The target was a DNA-binding response regulator from Bacillaceae, possibly a single domain of it: MLIRVMIADKDKRVIARIRYYLKDHKDIKIIVMCDNGNDLVYQYKKWKPDLIITEVDLPSMNGLEVMKQCYQLGDQIHFIFLAEDEKHALAALELDAIDFLVKPFRSFRLSKAIEKAKRVIASKRERYSFNNLPVKYNKGVYYIKKEEIYFIEKIGKKCVIYTDAEIVETRENIGELLPQLDDTFFLSHRSYIINLEKVTEISPYKETYIAYFDGVNRQAKISKLKINEVKERVSLFL

The starting binder was a nanobody of 113 residues: EVQLVESGGGVVQPGGSLRLSCVASRIDISGSAMAWYRQTPGNQRDWLATITTRGAAIYADSVKGRFTVSRDNAKNTVYLQMNSLRPEDTALYYCRDNFRSYWGQGTLVTVSS

Modelled complex:
Amino acid sequence: MLIRVMIADKDKRVIARIRYYLKDHKDIKIIVMCDNGNDLVYQYKKWKPDLIITEVDLPSMNGLEVMKQCYQLGDQIHFIFLAEDEKHALAALELDAIDFLVKPFRSFRLSKAIEKAKRVIASKRERYSFNNLPVKYNKGVYYIKKEEIYFIEKIGKKCVIYTDAEIVETRENIGELLPQLDDTFFLSHRSYIINLEKVTEISPYKETYIAYFDGVNRQAKISKLKINEVKERVSLFL
Amino acid sequence: EVQLVESGGGVVQPGGSLRLSCVASRIDISGSAMAWYRQTPGNQRDWLATITTRGAAIYADSVKGRFTVSRDNAKNTVYLQMNSLRPEDTALYYCRDNFRSYWGQGTLVTVSS
Repeated sequence: MLIRVMIADKDKRVIARIRYYLKDHKDIKIIVMCDNGNDLVYQYKKWKPDLIITEVDLPSMNGLEVMKQCYQLGDQIHFIFLAEDEKHALAALELDAIDFLVKPFRSFRLSKAIEKAKRVIASKRERYSFNNLPVKYNKGVYYIKKEEIYFIEKIGKKCVIYTDAEIVETRENIGELLPQLDDTFFLSHRSYIINLEKVTEISPYKETYIAYFDGVNRQAKISKLKINEVKERVSLFL
Repeated sequence: EVQLVESGGGVVQPGGSLRLSCVASRIDISGSAMAWYRQTPGNQRDWLATITTRGAAIYADSVKGRFTVSRDNAKNTVYLQMNSLRPEDTALYYCRDNFRSYWGQGTLVTVSS
């Protein structure tokens, strides 16, 4: 698990020390370094880090005000604060800061704060992964809410994912996608994975069966070997 | 199933007050920062307030002094007390769990004479 970190301090020596202390953390990547609060807010919007390590006393906008502005922009972002004294420690913790470090601090103190942040971030990511299907698309990853998926169809060398909002193509195969889906999904045919909760009609067609979905003008196949299990499982959602 | 259910919306005259509630089921919100947003047709949702797990409240300038966010973790509930309501406060109001990134269904508030 890679944790993307931004660091902010007006003192470049503090930034260098943090980089040095974190050099052996293979799961940490420092993506941006800032020296003032306005830039920190700007870079946060652009990069969406997992963790911000920031001095409270920053030019233009102090670190506590930066944290308050990040709350305006969405999800809870995780902060570790640095300061010359403990004056703002209670206020920072009341804003849900992960930790508050008084300068000077040693490597083990920063490592302790980082491990606490790792635990919180891992818990949040596990919940996100449970609800979403990661799909490789060209050189990126697209996250699809599982509840929006009607079915997945293998066409040639790629899979096509039909959802409420869009149709997504990937070079990942059914064997790579199926394990990432929950029990509401079923391999109905060697070329189809269907969302059992979204099936609205099943009808015979030649040597197979067709599953229909409300809101999508496309259908999925169900093999003869799978039809009885599909019918049974669909009835559990009615 | 995880649900956030807002209630307390309705029609009120300018200058009036309403208290919105957001009740969570099947999750414990005590570990989450919780937020209130509102939305008018054709516009983005506007952030109004956030309450942290420790109870610190943060407000948008547009509602500061008029709205108060609070939480009762024993009841798994977040509140938005809205005072001195204005016609521009007319909107659909949403509760959000910022840790889980989960939205409620919304409750309508209409401020008109």

Residues are numbered sequentially along each chain, not by an antibody scheme. The site on the target combined a loop carrying Gly74, Asp75 and Gln76, a helical patch around Tyr71 and Leu95, the acidic Glu94 and Asp96, and the basic Lys124 and Arg127. The binder's CDR2 covered the patch and those two acids, CDR1 met Gln76, and CDR3 spanned the loop and the basic pair. Every structure and binding outcome described here was computed, not measured.

Round 1 changed the binder's isoleucine 58 to aspartate and arginine 100 to tyrosine. Ile58, in CDR2, had rested against the target's Lys68, Tyr71 and Leu95, while Arg100, in CDR3, lay against the like-charged target residue Arg127. One would expect this variant to bind more weakly than the starting design. It could not be placed reliably on the target, so its contacts were unknown. Putting a carboxylate on a largely hydrophobic patch was a plausible cost, though the round did not separate the two mutations.

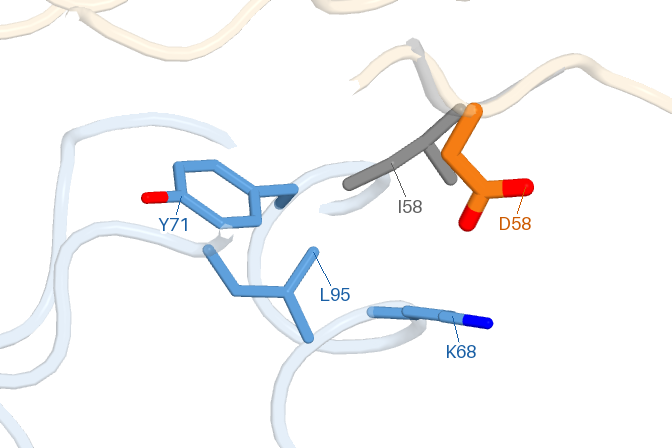
Isoleucine 58 (gray) to aspartate (orange), overlaid on the earlier pose, with the target's Lys68, Tyr71 and Leu95 in blue. In every panel, a dashed line is a polar contact in that particular model; some don't hold up in repeat predictions, and the text doesn't count them.

Round 2 changed alanine 33 to proline in CDR1, where the alanine's backbone had hydrogen-bonded to the target's Gln76. Compared with the starting design, the mutation produced looser predicted binding. No dependable pose emerged. Proline lacks an amide hydrogen and restricts the backbone, which this version of the interface may have accommodated poorly.

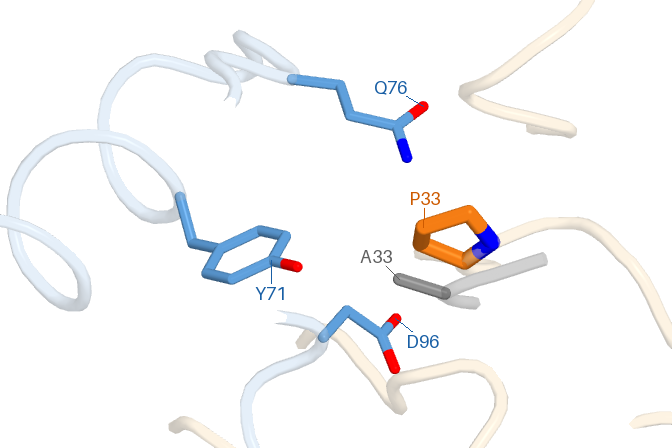
Alanine 33 to proline, beside the target's Tyr71, Gln76 and Asp96.

Round 3 changed arginine 54 to histidine in CDR2 and arginine 100 to tyrosine in CDR3. The arginines had touched the target's Glu94 and Arg127, respectively. The computed call was that binding was up, and this became the best design so far. His54 lay against the target's Leu93 and Glu94 and hydrogen-bonded to Asp96 and the Leu93 backbone. Tyr100 kept the contact with Arg127 without the like charge, and the binder's Phe99 gained contacts with the target's His78 and Val120. Both added hydrogen bonds and relief of repulsion could have helped, but neither mutation was tested alone.

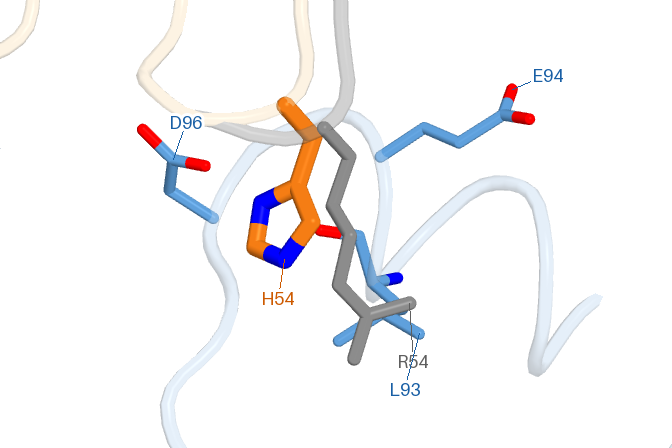
Arginine 54 to histidine, with the target's Leu93, Glu94 and Asp96.

Round 4 changed threonine 53 to aspartate. This CDR2 threonine had sat against the target's Asp96, hydrogen-bonding to it through both backbone and side chain. In the prediction, the variant engaged the target far less strongly than the best design so far. There was no trustworthy pose to inspect, but replacing a hydroxyl donor with a negative charge beside Asp96 probably turned attraction into repulsion.

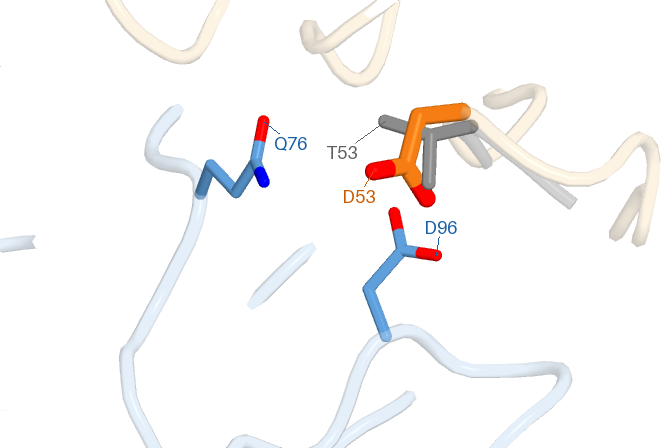
Threonine 53 to aspartate, overlaid on the earlier pose near the target's Gln76 and Asp96.

Round 5 changed arginine 96 to isoleucine and serine 101 to valine, both in CDR3. Arg96 had formed a salt bridge with the target's Asp75 and a hydrogen bond to the Gly74 backbone, while Ser101 only grazed Asp75. With these mutations, the binder was predicted to grip the target far worse. Its placement was uncertain. Neither hydrophobic side chain could offer Asp75 a charge or a hydrogen bond, a likely reason for their joint result.

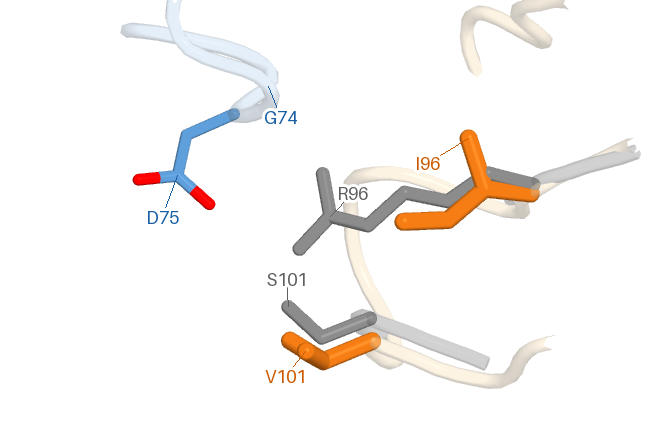
Arginine 96 to isoleucine and serine 101 to valine, overlaid on the earlier pose by the target's Gly74 and Asp75.

Round 6 changed isoleucine 58 to tyrosine, at the contact with the target's Lys68, Tyr71 and Leu95. Judged against the best design so far, the mutation conferred diminished predicted binding. Tyr58 still reached Lys68 and Leu95 but no longer touched Tyr71. A compact, branched aliphatic side chain apparently fitted this patch better than a long, flat aromatic one.

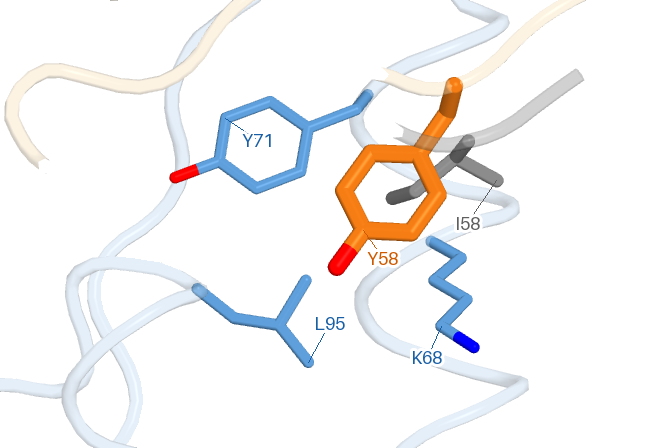
Isoleucine 58 to tyrosine, with the target's Lys68, Tyr71 and Leu95.

Round 7 changed alanine 33 to glycine and tyrosine 100 to histidine. Ala33 had touched the target's Tyr71 and Gln76, with a backbone hydrogen bond to the latter, and Tyr100 had leaned on Arg127. One would expect this variant to bind much more weakly than the best design so far. Its contacts could not be established. Glycine removes a methyl group and loosens the backbone, and histidine offers arginine a smaller ring, so either or both may have contributed.

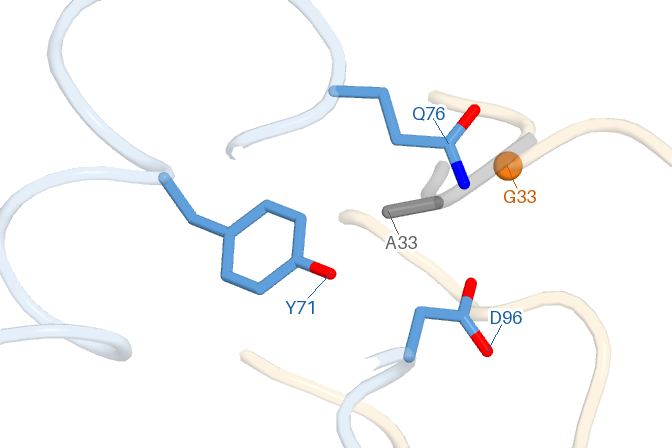
Alanine 33 to glycine, near the target's Tyr71, Gln76 and Asp96.

Round 8 changed alanine 33 to proline, now in a binder carrying His54 and Tyr100. The alanine's target partners were still Tyr71 and Gln76. Compared with the best design so far, the mutation produced tighter predicted binding and was carried forward. Pro33 touched both partners but gave up the backbone hydrogen bond. The binder's Arg96 also lost its bond to the target's Gly74, and Asn98 and Phe99 stopped packing against Gln76, so the contacts did not explain the gain. Perhaps a stiffer CDR1 suited the revised interface. Set beside round 2, the result showed that a mutation's predicted effect can depend on the rest of the sequence.

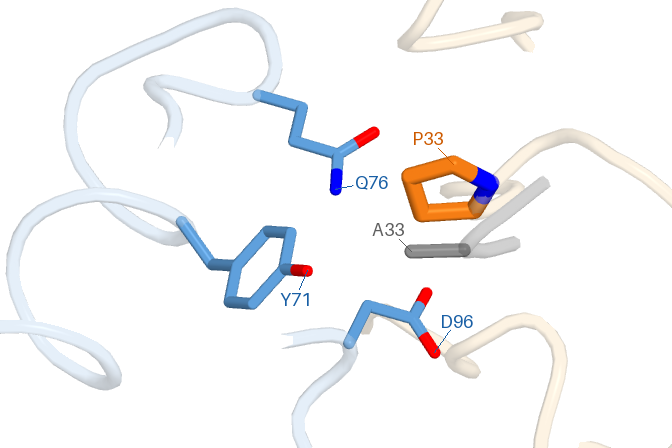
Alanine 33 to proline, with the target's Tyr71, Gln76 and Asp96.

Round 9 changed asparagine 98 to glutamine in CDR3. The asparagine had touched the target's Asp75 and shared a backbone-to-backbone hydrogen bond with Gln76. Here the computed call was that binding was sharply up, and the variant became the best design so far. Gln98 kept those contacts and added hydrogen bonds to the target's backbone at Tyr71 and Gly74. The extra methylene probably let the same amide group reach partners that had been just too distant.

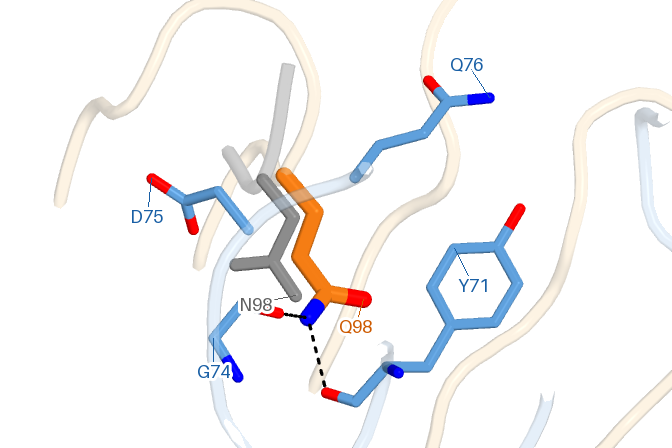
Asparagine 98 to glutamine, among the target's Tyr71, Gly74, Asp75 and Gln76.

Round 10 changed threonine 50 to methionine in CDR2 and tyrosine 102 to tryptophan in CDR3. Thr50 had touched the target's Tyr71, and Tyr102 had hydrogen-bonded to its Asn131. As modelled, the variant engaged the target far less strongly than the best design so far. Both new residues touched the same partners, but the hydrogen bond to Asn131 was gone. Despite some new contacts elsewhere, the binder also lost the Arg96 salt bridge, the bond from Gln98 to the target's Gly74, and the contact of Pro33 with Tyr71. The added bulk may have shifted the whole interface.

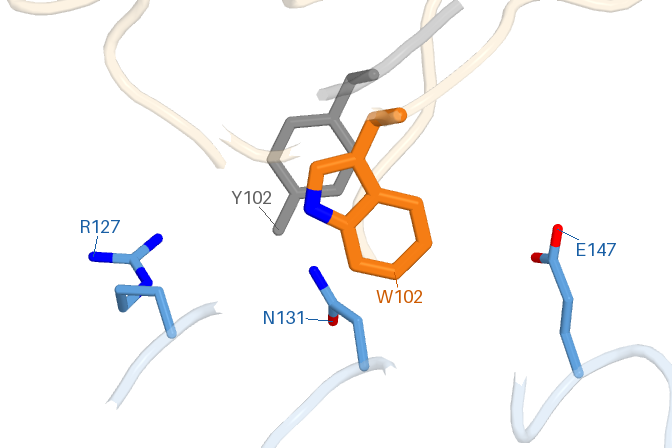
Tyrosine 102 to tryptophan, with the target's Arg127, Asn131 and Glu147.

Round 11 changed isoleucine 27 to methionine in CDR1, where the isoleucine had only brushed the target's Arg127. With this mutation, the binder was predicted to grip the target about the same, and Ile27 was retained. Met27 made no consistent contact, suggesting that the position was too peripheral for this exchange to matter.

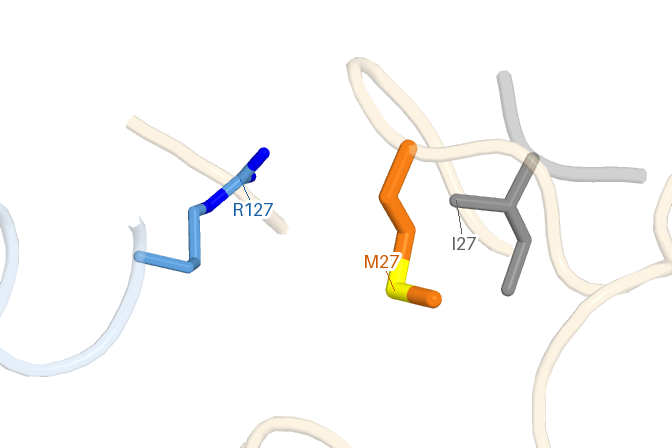
Isoleucine 27 to methionine, with the target's Arg127.

Round 12 changed threonine 52 to glycine in CDR2. The threonine had nestled among the target's Tyr71, Leu95 and Asp96 and hydrogen-bonded to the Glu94 backbone. Judged against the best design so far, the mutation conferred diminished computed binding. Gly52 scarcely reached Glu94 and Asp96, and the binder's His54 lost its hydrogen bonds to Leu93 and Asp96. Thr52 thus seemed both to fill space and to position its neighbor.

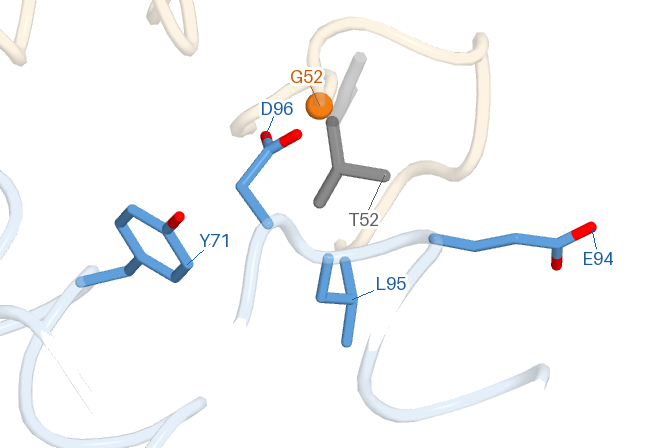
Threonine 52 to glycine, beside the target's Tyr71, Glu94, Leu95 and Asp96.

Round 13 changed serine 101 to histidine. By this stage, the serine was hydrogen-bonded to the target's Asp75. One would expect the variant to bind far more weakly than the best design so far. His101 touched the target's Asp75 and Lys124 but hydrogen-bonded only to the lysine. Meanwhile, the binder's Gln98 lost its bond to Gly74 and its contact with Asp75, and Pro33 drew away from Gln76. The ring probably crowded an arrangement that a small hydroxyl had supported.

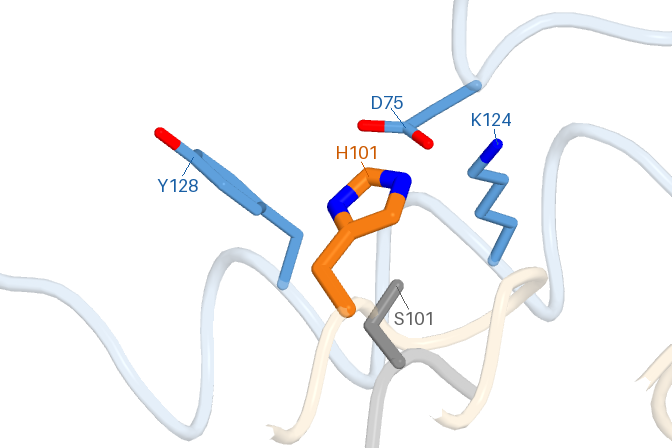
Serine 101 to histidine, with the target's Asp75, Lys124 and Tyr128.

Round 14 changed proline 33 to isoleucine, where the proline had rested on the target's Tyr71 and Gln76. Compared with the best design so far, this produced much looser predicted binding. Ile33 kept both contacts and also reached the target's Asp96, but CDR3 rearranged its bonding. It gained hydrogen bonds to the target's backbone at Gly74 and Asp75, while Arg96 lost its salt bridge, Ser101 its bond to Asp75, and Gln98 its backbone bond to Gln76. A bulkier residue without proline's constraint may have unseated the binder from that loop.

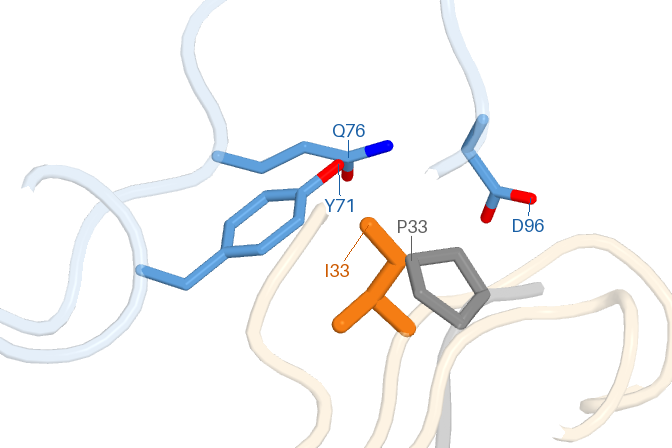
Proline 33 to isoleucine, near the target's Tyr71, Gln76 and Asp96.

Round 15 changed the binder's arginine 96 to glutamate, reversing the charge that had paired with the target's Asp75. The computed call was that binding was down from the best design so far. Glu96 placed its carboxylate near Asp75, and the binder's Gln98 lost contact with that residue. The missing salt bridge was a likely cause, possibly compounded by repulsion.

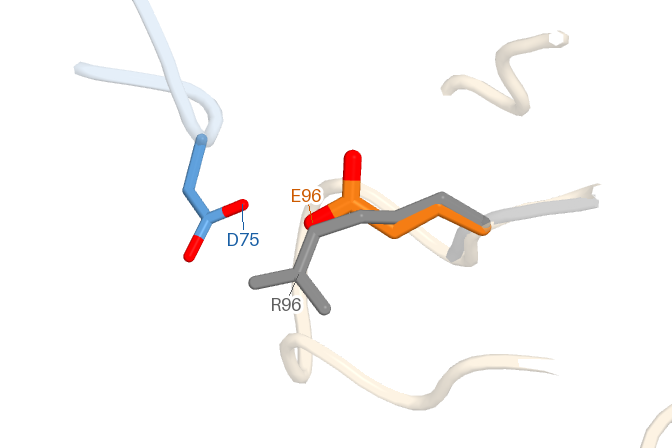
Arginine 96 to glutamate by the target's Asp75, with the earlier binder overlaid on the new pose.

Round 16 changed arginine 96 to serine, putting a small neutral residue in place of the partner of the target's Asp75. In the prediction, this variant engaged the target less strongly than the best design so far. Ser96 had no lasting contact with the target. Since no like charge was introduced, losing the arginine appeared to be costly in itself.

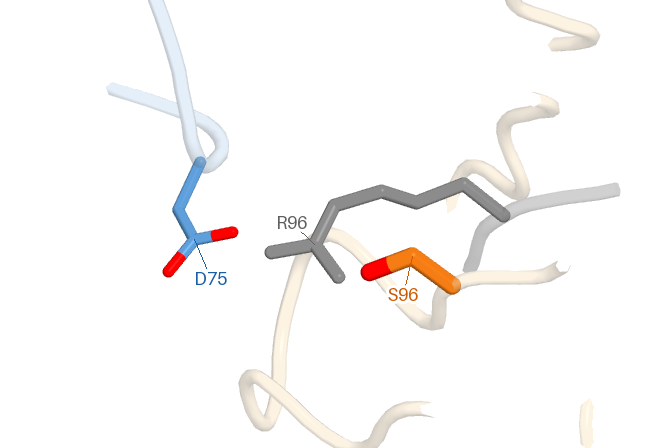
Arginine 96 to serine, with the target's Asp75.

The best design overall came from round 9 and carried alanine 33 to proline, arginine 54 to histidine, asparagine 98 to glutamine and arginine 100 to tyrosine. It was predicted to bind far better than the start, with a confidently modelled interface. Its sequence was: EVQLVESGGGVVQPGGSLRLSCVASRIDISGSPMAWYRQTPGNQRDWLATITTHGAAIYADSVKGRFTVSRDNAKNTVYLQMNSLRPEDTALYYCRDQFYSYWGQGTLVTVSS

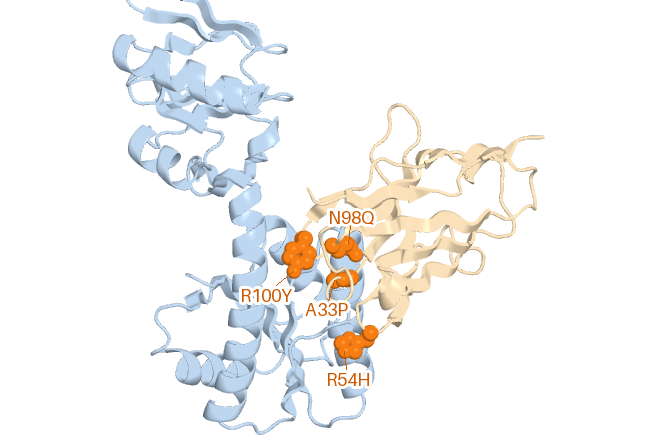
The whole final complex, with the target in pale blue, the binder in pale orange and the mutated side chains as orange spheres.

Taken together, the predictions favored a binder that met the target's loop from Gly74 to Gln76 with well-placed polar groups: a positive arginine at 96, a small hydroxyl at 101, and a glutamine at 98 long enough to reach the backbone. In CDR2, they favored threonines at 52 and 53 for hydrogen bonds to the target's Glu94 and Asp96, and a branched hydrophobic residue at 58 against Tyr71 and Leu95. The binder's His54 and Tyr100 were favored as a pair, the first adding hydrogen bonds and the second offering the target's Arg127 a neutral ring. Proline at 33 was favored only once that pair was present.

The predictions argued against acidic side chains facing the target's Asp75 or Asp96, against removing the side chain at binder position 52, and against extra bulk at 58, at 101, at 50 and 102 together, or beyond proline at 33. New contacts did not compensate when they came at the expense of the bonds around the target's Asp75.